# Mutating a nanobody against a YCII-related protein

The starting design was a 115-residue nanobody, modelled against a patch of strands and loops on a YCII-related domain-containing protein from Bacillales.

Target sequence: MKYFMVLLPMLDEEKSKQYRQDHLDYIAKKDEEGHVFAKGRFVDGFGGMVIYIAEDLAHAESIAKEDPYVVKEARTYEIHEWEMTTRAVLPE

Starting nanobody: QLQLVESGGGLVQAGGSMRLSCAASRNIIDHLVGWHRQAPGKQRELVAKIRDDDTNYADSVKGRFTISRDNTKNTVYLQMNSLKVEDTAVYYCAAIDFSEFKYYWGQGTQVTVSS

Predicted structure:
Amino acid sequence: MKYFMVLLPMLDEEKSKQYRQDHLDYIAKKDEEGHVFAKGRFVDGFGGMVIYIAEDLAHAESIAKEDPYVVKEARTYEIHEWEMTTRAVLPE
Amino acid sequence: QLQLVESGGGLVQAGGSMRLSCAASRNIIDHLVGWHRQAPGKQRELVAKIRDDDTNYADSVKGRFTISRDNTKNTVYLQMNSLKVEDTAVYYCAAIDFSEFKYYWGQGTQVTVSS
């Protein structure tokens, strides 16, 4: 399993407010499925970011494209495979 | 450090056509570029966007507006056909730079559609 950084820049502020709960529910579902490593919003208002765990880029991109934010054009996305290095102790 | 300058706005009769231009101060081939508009008393809305030749349009302008780009001129265009009075707005060009995590906005150009 690999790590994928997904940026979610703001496209439409009103749509982002409208679909926020749908987005949060989607992320929670993917988190329960073991696909979410980390998530958050940028405090400067650029948008948000999710770090997905997936088999490959195609798998990660399919997950990102199904996010209600992306489907409804509230946000766009940009995805990069991320070779993560961390000083944090990770779960085994 | 990216400047966007809109041009091509003005007065046009309903049913007419107009082309807006957004000239960028540097290469924007890897950017998502959008046209937004804000009518008096209304919130700003995205009307069209383009990235890597993928285009998307608001329902209110589908079939009437076309976004395109000329990367040799660092310019993005909005062709507006079958214009309606409700298309009257200030039109803004915006670009998303994914590598810098930044938005850049133009100053806007007024489009006024008279009946």

Every structure and binding outcome here is a prediction, with no measurement behind it. Residues are numbered sequentially along each chain, not by an antibody scheme.

The nanobody's CDR3 loop supplied most of the hydrophobic contact. Its Ile96 lay against target Pro9 and Phe46, its Phe98 against target Pro9, Thr76 and Glu78, and its Phe101 against target Leu7, Phe42 and Phe46. Its Tyr103 touched target Met10 and Phe46 and hydrogen-bonded to the Met10 backbone.

CDR2 was more polar: its Lys49 and Arg51 formed salt bridges with target Glu73 and Glu78, respectively, and its Asn56 hydrogen-bonded to Glu73. Leu32 in CDR1 met target Thr76, and framework Gln43 met target Glu14.

Each variant was built from and compared with the reference, meaning the best design up to that point. Mutated residues always belong to the nanobody.

1. Leu32 to Ile with Arg51 to Ser brought a large decline in predicted affinity from the reference. Leu32 had rested against target Thr76, and Arg51 had paired with target Glu78. The variant could not be placed reliably. Serine is short and uncharged, so loss of the salt bridge is a plausible cause, though the different branching of isoleucine may also have mattered.

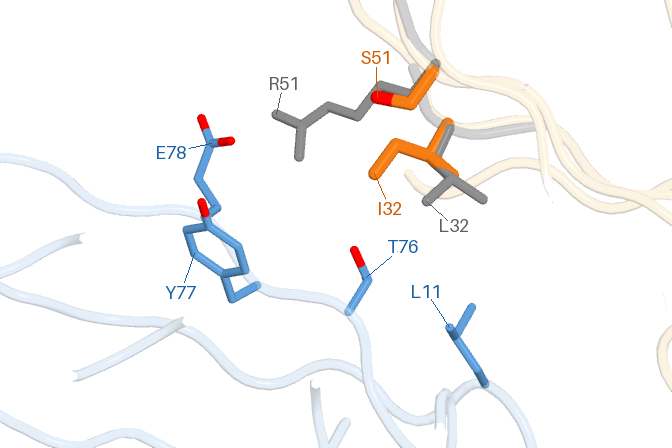
Leu32 to Ile and Arg51 to Ser, laid onto the reference pose, with old side chains in gray, new ones in orange and target Leu11, Thr76, Tyr77 and Glu78 in blue. Throughout, dashed lines are the polar contacts of just the one model drawn; only those that persist from model to model count as bonds in the text.

2. The binder with Lys49 to His and Phe101 to Glu was predicted to underperform the reference by a wide margin. No dependable pose emerged. A mostly neutral histidine would struggle to replace the salt bridge to target Glu73, while glutamate would bring a charge up against target Leu7, Phe42 and Phe46. Either could explain the loss.

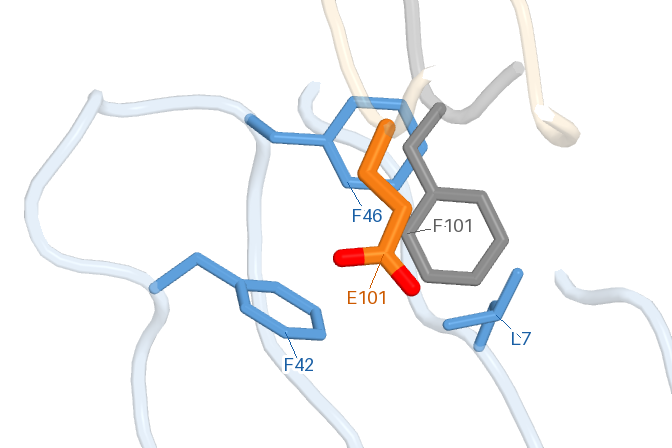
Phe101 to Glu beside target Leu7, Phe42 and Phe46.

3. In the variant with Phe98 to Lys and Lys102 to Ile, predicted recognition of the target was much poorer. The Phe98 ring had covered target Pro9, Thr76 and Glu78, whereas Lys102 had only grazed target Phe46. That makes the lost ring the likelier cause, but the mutations were not separated and the new contacts were uncertain.

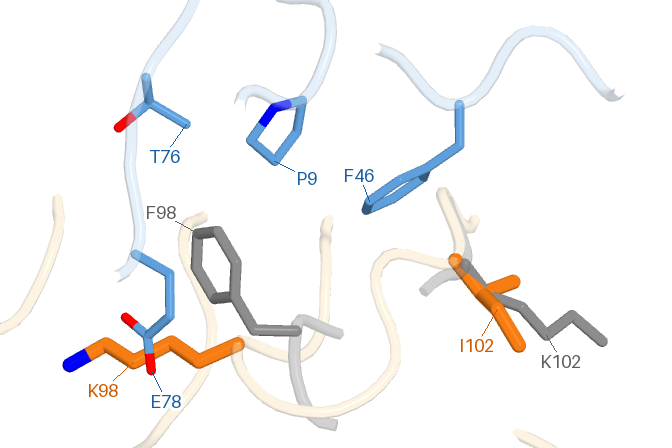
Phe98 to Lys and Lys102 to Ile, overlaid on the reference pose near target Pro9, Phe46, Thr76 and Glu78.

4. For Arg51 to Lys with Phe98 to Asn, computed affinity fell steeply, and the binder found no convincing position. Lysine keeps the positive charge that faced target Glu78, though with less reach than arginine. Asparagine offers little of the flat, nonpolar surface that had met target Pro9. Both changes may have contributed.

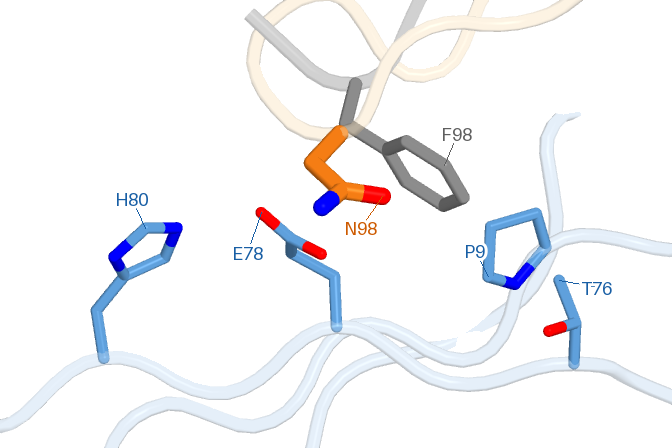
Phe98 to Asn, set on the reference pose with target Pro9, Thr76, Glu78 and His80.

5. With Asn56 to Tyr and Lys102 to Tyr, modelled binding was far worse. Asn56 had donated a hydrogen bond to target Glu73, and Lys102 had been at the fringe of target Phe46. A bulky ring might be hard to accommodate at either site, but without a trustworthy pose the contacts did not settle the cause.

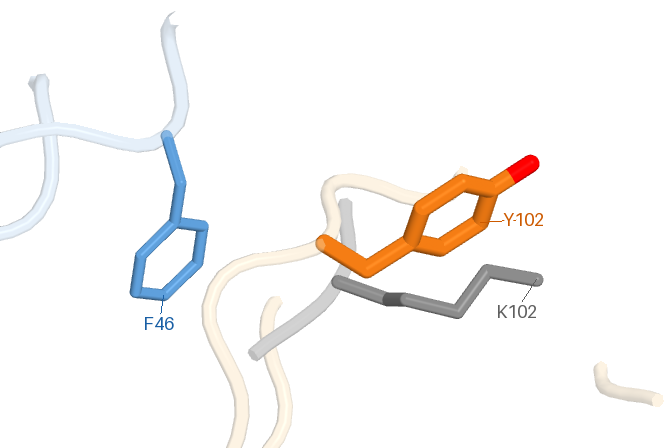
Lys102 to Tyr, superimposed on the reference pose beside target Phe46.

6. When the binder took Asn56 to His and Tyr103 to Trp, its complex was predicted to form about as readily as before. His56 leaned against target Glu73 in place of the hydrogen bond. Trp103 kept the bond to the target's Met10 backbone and the contact with Phe46, while its other packing shifted from Met10 to Leu11. Nanobody His36 also gained a hydrogen bond to the target's Leu11 backbone. Gains and losses may have cancelled, and neither mutation was kept.

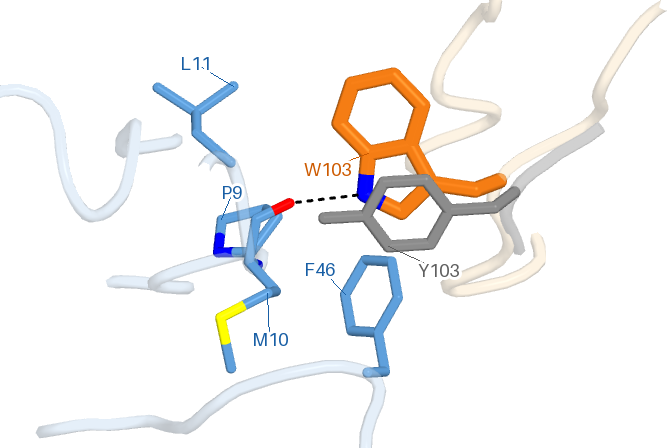
Tyr103 to Trp among target Pro9, Met10, Leu11 and Phe46.

7. Phe98 to Trp, on its own, produced a sharp drop in predicted affinity. Phenylalanine had fitted against target Pro9, Thr76 and Glu78, but the tryptophan variant had no well-defined placement. Aromatic character alone was evidently not enough, which suggests that this spot is sensitive to ring size or shape.

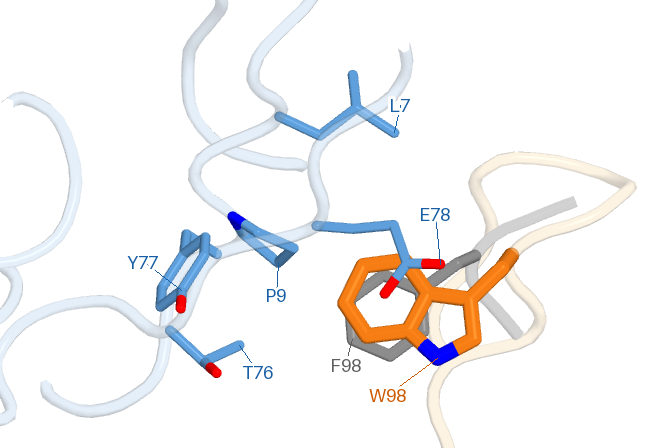
Phe98 to Trp with target Leu7, Pro9, Thr76, Tyr77 and Glu78.

8. The binder with Phe101 to Leu roughly matched the reference in predicted binding. Leucine still reached target Leu7 and Phe46, although the contact with Phe42 was gone. This patch seemed to accept a nonpolar side chain without requiring a ring. The reference kept Phe101.

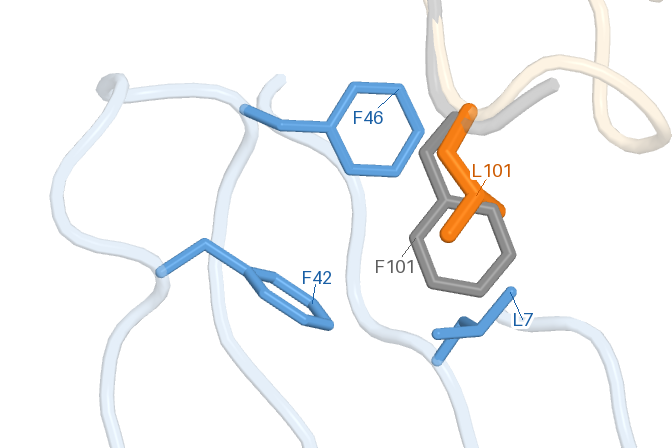
Phe101 to Leu next to target Leu7, Phe42 and Phe46.

9. In the variant with Arg51 to His and Asn56 to Arg, computed recognition was much weaker, and its geometry was unresolved. Histidine probably could not maintain the salt bridge to target Glu78. Arginine might look like a natural partner for target Glu73, where Asn56 had hydrogen-bonded, but moving the positive charge from one CDR2 site to the other did not preserve the interface.

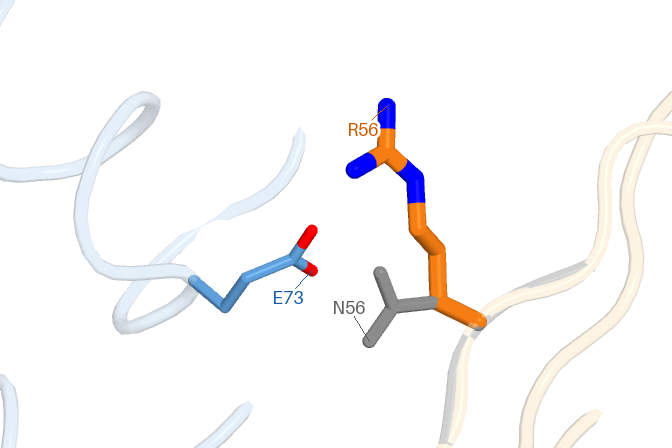
Asn56 to Arg, laid onto the reference pose by target Glu73.

10. For Lys49 to Asn, predicted affinity declined. Lysine had used its hydrocarbon stem to touch target Leu11 and its charged tip to pair with target Glu73. The new contacts could not be assigned, but a short, neutral asparagine is poorly suited to either job.

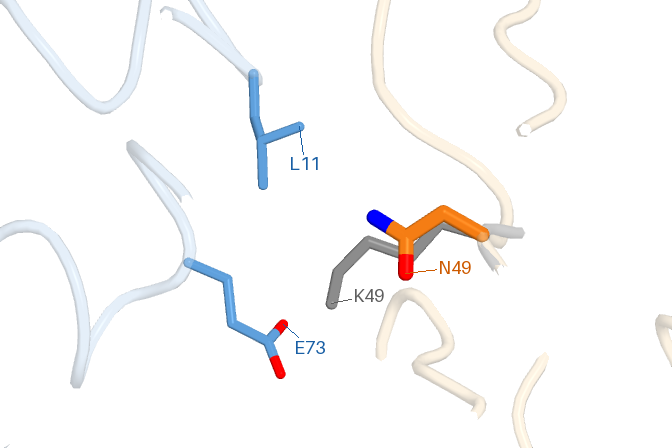
Lys49 to Asn with target Leu11 and Glu73.

11. With Phe98 to Thr and Phe101 to Leu, binding was predicted to be much worse, and no credible pose was found. Leu101 alone had been tolerated in variant 8, so suspicion falls on Thr98. A small, branched side chain would probably leave much of the surface around target Pro9 and Thr76 uncovered.

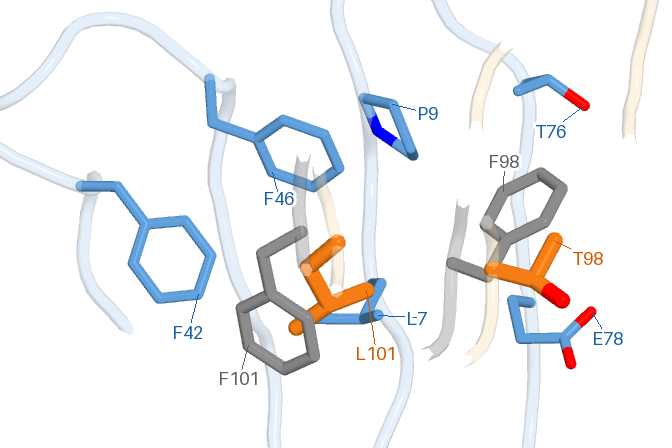
Phe101 to Leu and Phe98 to Thr, overlaid on the reference pose with target Leu7, Pro9, Phe42, Phe46, Thr76 and Glu78.

12. After Arg51 to Tyr and Phe101 to Asp, the complex was expected to form far less readily. The pair removed the positive partner of target Glu78 and put a carboxylate where a ring had met target Leu7, Phe42 and Phe46. Burying an unpaired charge is generally costly, but the variant's pose was uncertain and the two effects could not be told apart.

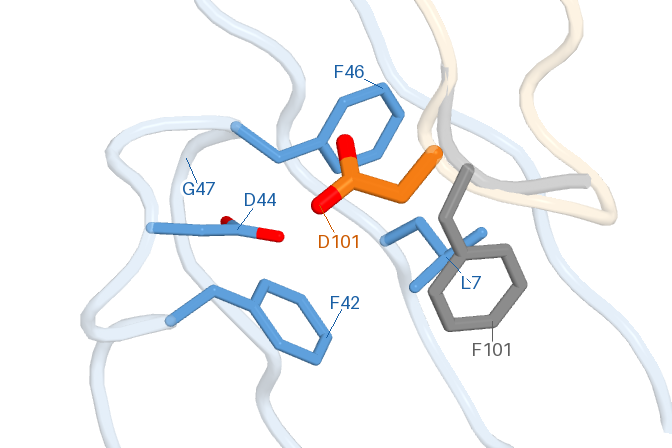
Phe101 to Asp, set on the reference pose near target Leu7, Phe42, Asp44, Phe46 and Gly47.

13. Phe98 to Leu with Tyr103 to His gave a large fall in computed affinity and no reliable model of the complex. Leucine is nonpolar but lacks the flat face that had lain against target Pro9. Histidine is shorter than tyrosine and may have made poorer contact with target Met10 and Phe46. Neither could be blamed alone.

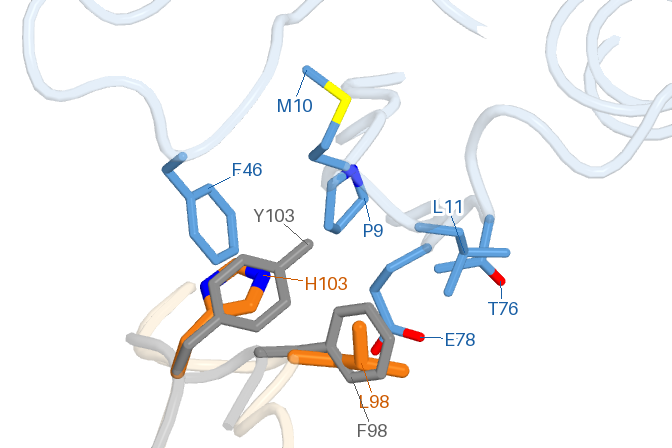
Tyr103 to His and Phe98 to Leu, superimposed on the reference pose with target Pro9, Met10, Leu11, Phe46, Thr76 and Glu78.

14. The binder with Asn56 to Ser was predicted to outbind the reference. Serine hydrogen-bonded to target Glu73 just as asparagine had, so the contacts alone did not explain the gain. A compact hydroxyl may make that bond with less crowding or less loss of flexibility. Ser56 was carried forward in the new reference.

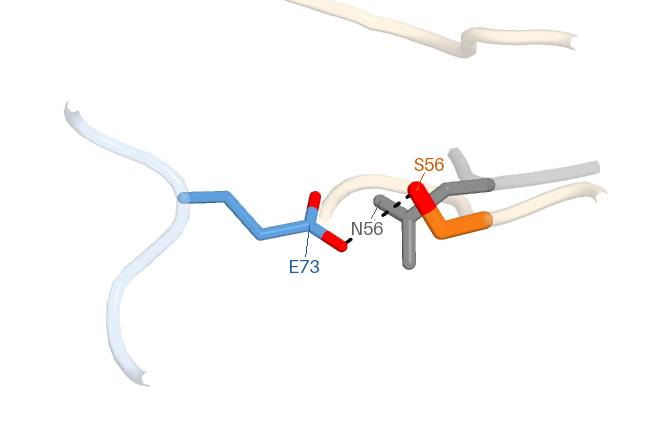
Asn56 to Ser beside target Glu73.

15. In the variant with Glu100 to Ala and Tyr103 to Leu, predicted recognition was better. Position 100 made no lasting contact before or after. Tyr103 had lain against target Met10 and bonded to its backbone, whereas Leu103 only brushed target Met10 and Phe46, so the contacts offered no clear reason for the improvement. Removing a negative charge may have eased repulsion from a site rich in glutamates, though that mutation was not tested alone. Both joined Ser56 in the reference.

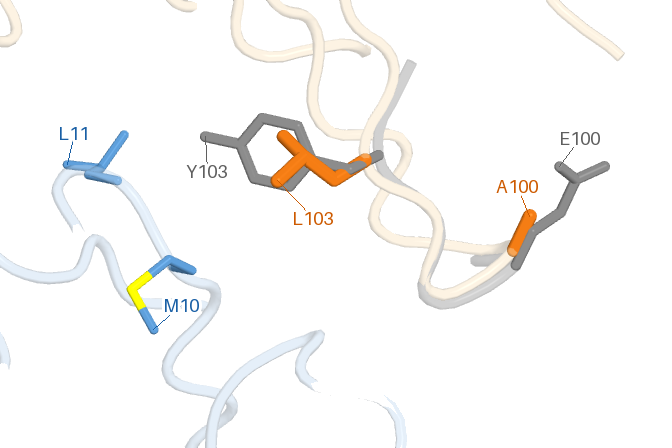
Tyr103 to Leu and Glu100 to Ala with target Met10 and Leu11.

16. For His31 to Phe with Leu103 to Arg, computed affinity improved. Where leucine had made only glancing contact, Arg103 lay along target Met10 and Leu11 and hydrogen-bonded to the backbone of each. Its long stem and donor-rich tip plausibly suit a loop offering nonpolar side chains and backbone carbonyls. Neither residue at position 31 touched the target consistently, although an indirect contribution remained possible. The reference took on both mutations.

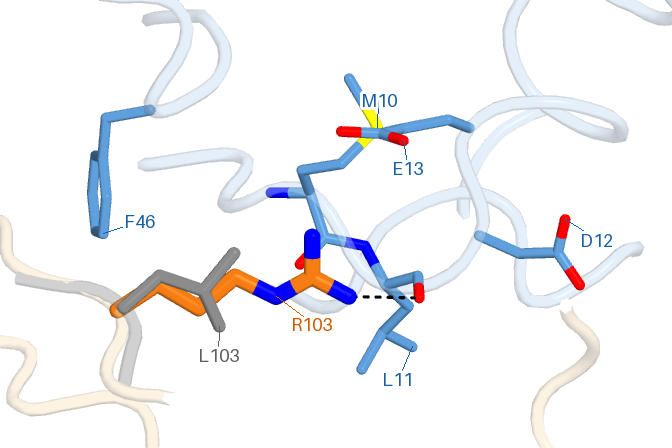
Leu103 to Arg alongside target Met10, Leu11, Asp12, Glu13 and Phe46.

17. With Phe98 to Val and Arg103 to Ala, modelled binding was far worse, and the binder's placement became doubtful. Valine offers less surface than the ring that had met target Pro9, Thr76 and Glu78, and an alanine side chain cannot hydrogen-bond to the target's Met10 and Leu11 backbone. Together they probably stripped away too much of the CDR3 contact.

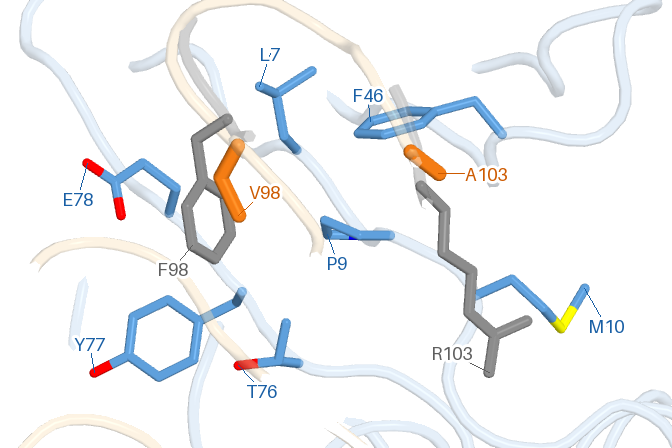
Phe98 to Val and Arg103 to Ala with target Leu7, Pro9, Met10, Phe46, Thr76, Tyr77 and Glu78.

18. When the binder took Asp97 to Ile and Phe101 to Arg, its complex was predicted to form much less readily. Asp97 had only skimmed target Phe46, while Phe101 had sat against target Leu7 and Phe46. No firm pose was obtained. A charge on that nonpolar patch is a likely cause, although replacing Asp97 could also have altered the shape of CDR3.

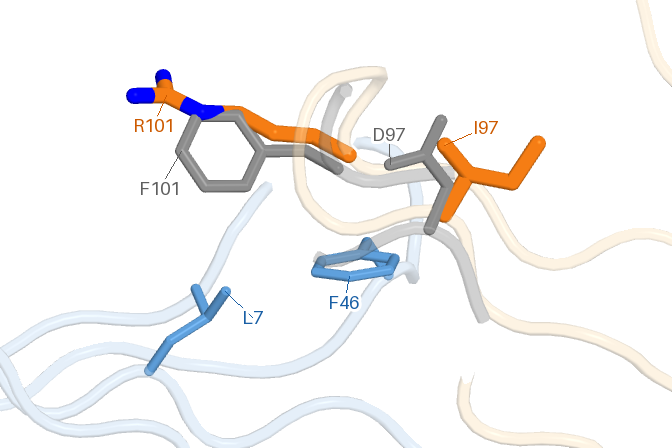
Phe101 to Arg and Asp97 to Ile, laid onto the reference pose near target Leu7 and Phe46.

The best design overall was variant 16, which differed from the start by His31 to Phe, Asn56 to Ser, Glu100 to Ala and Tyr103 to Arg. Its predicted binding was far better than that of the starting design, and its interface was modelled with moderate confidence.

Final nanobody: QLQLVESGGGLVQAGGSMRLSCAASRNIIDFLVGWHRQAPGKQRELVAKIRDDDTSYADSVKGRFTISRDNTKNTVYLQMNSLKVEDTAVYYCAAIDFSAFKRYWGQGTQVTVSS

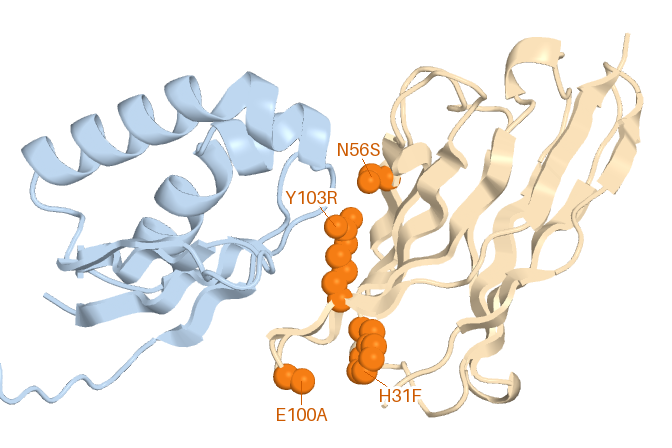
The whole final complex, with the target in pale blue, the nanobody in pale orange and the side chains that differ from the start as orange spheres.

For this target, the predictions favor a nonpolar CDR3 surface with polar contacts beside it. Nanobody Ile96, Phe98 and Phe101 covered the patch around target Leu7, Pro9, Phe46 and Thr76, supported by nanobody Leu32 and Leu46 against target Leu11. Phenylalanine is the favored choice at 98, since every variant that replaced it fared much worse, although only tryptophan was tried alone. Position 101 appears to need a hydrophobic side chain, with leucine serving about as well as phenylalanine.

In CDR2, the predictions favor Lys49 and Arg51 opposite target Glu73 and Glu78, and a small hydrogen-bond donor, serine, at 56. Position 103 accepted several chemistries, and the best design used arginine there to reach the backbone of target Met10 and Leu11. Nanobody Phe31 and Ala100 arrived in improved variants, but their own contributions are unknown. The changes to avoid, judging mostly from paired mutations, are removing the positive charge at 49 or 51, reshaping the ring at 98 and placing a charge of either sign at 101.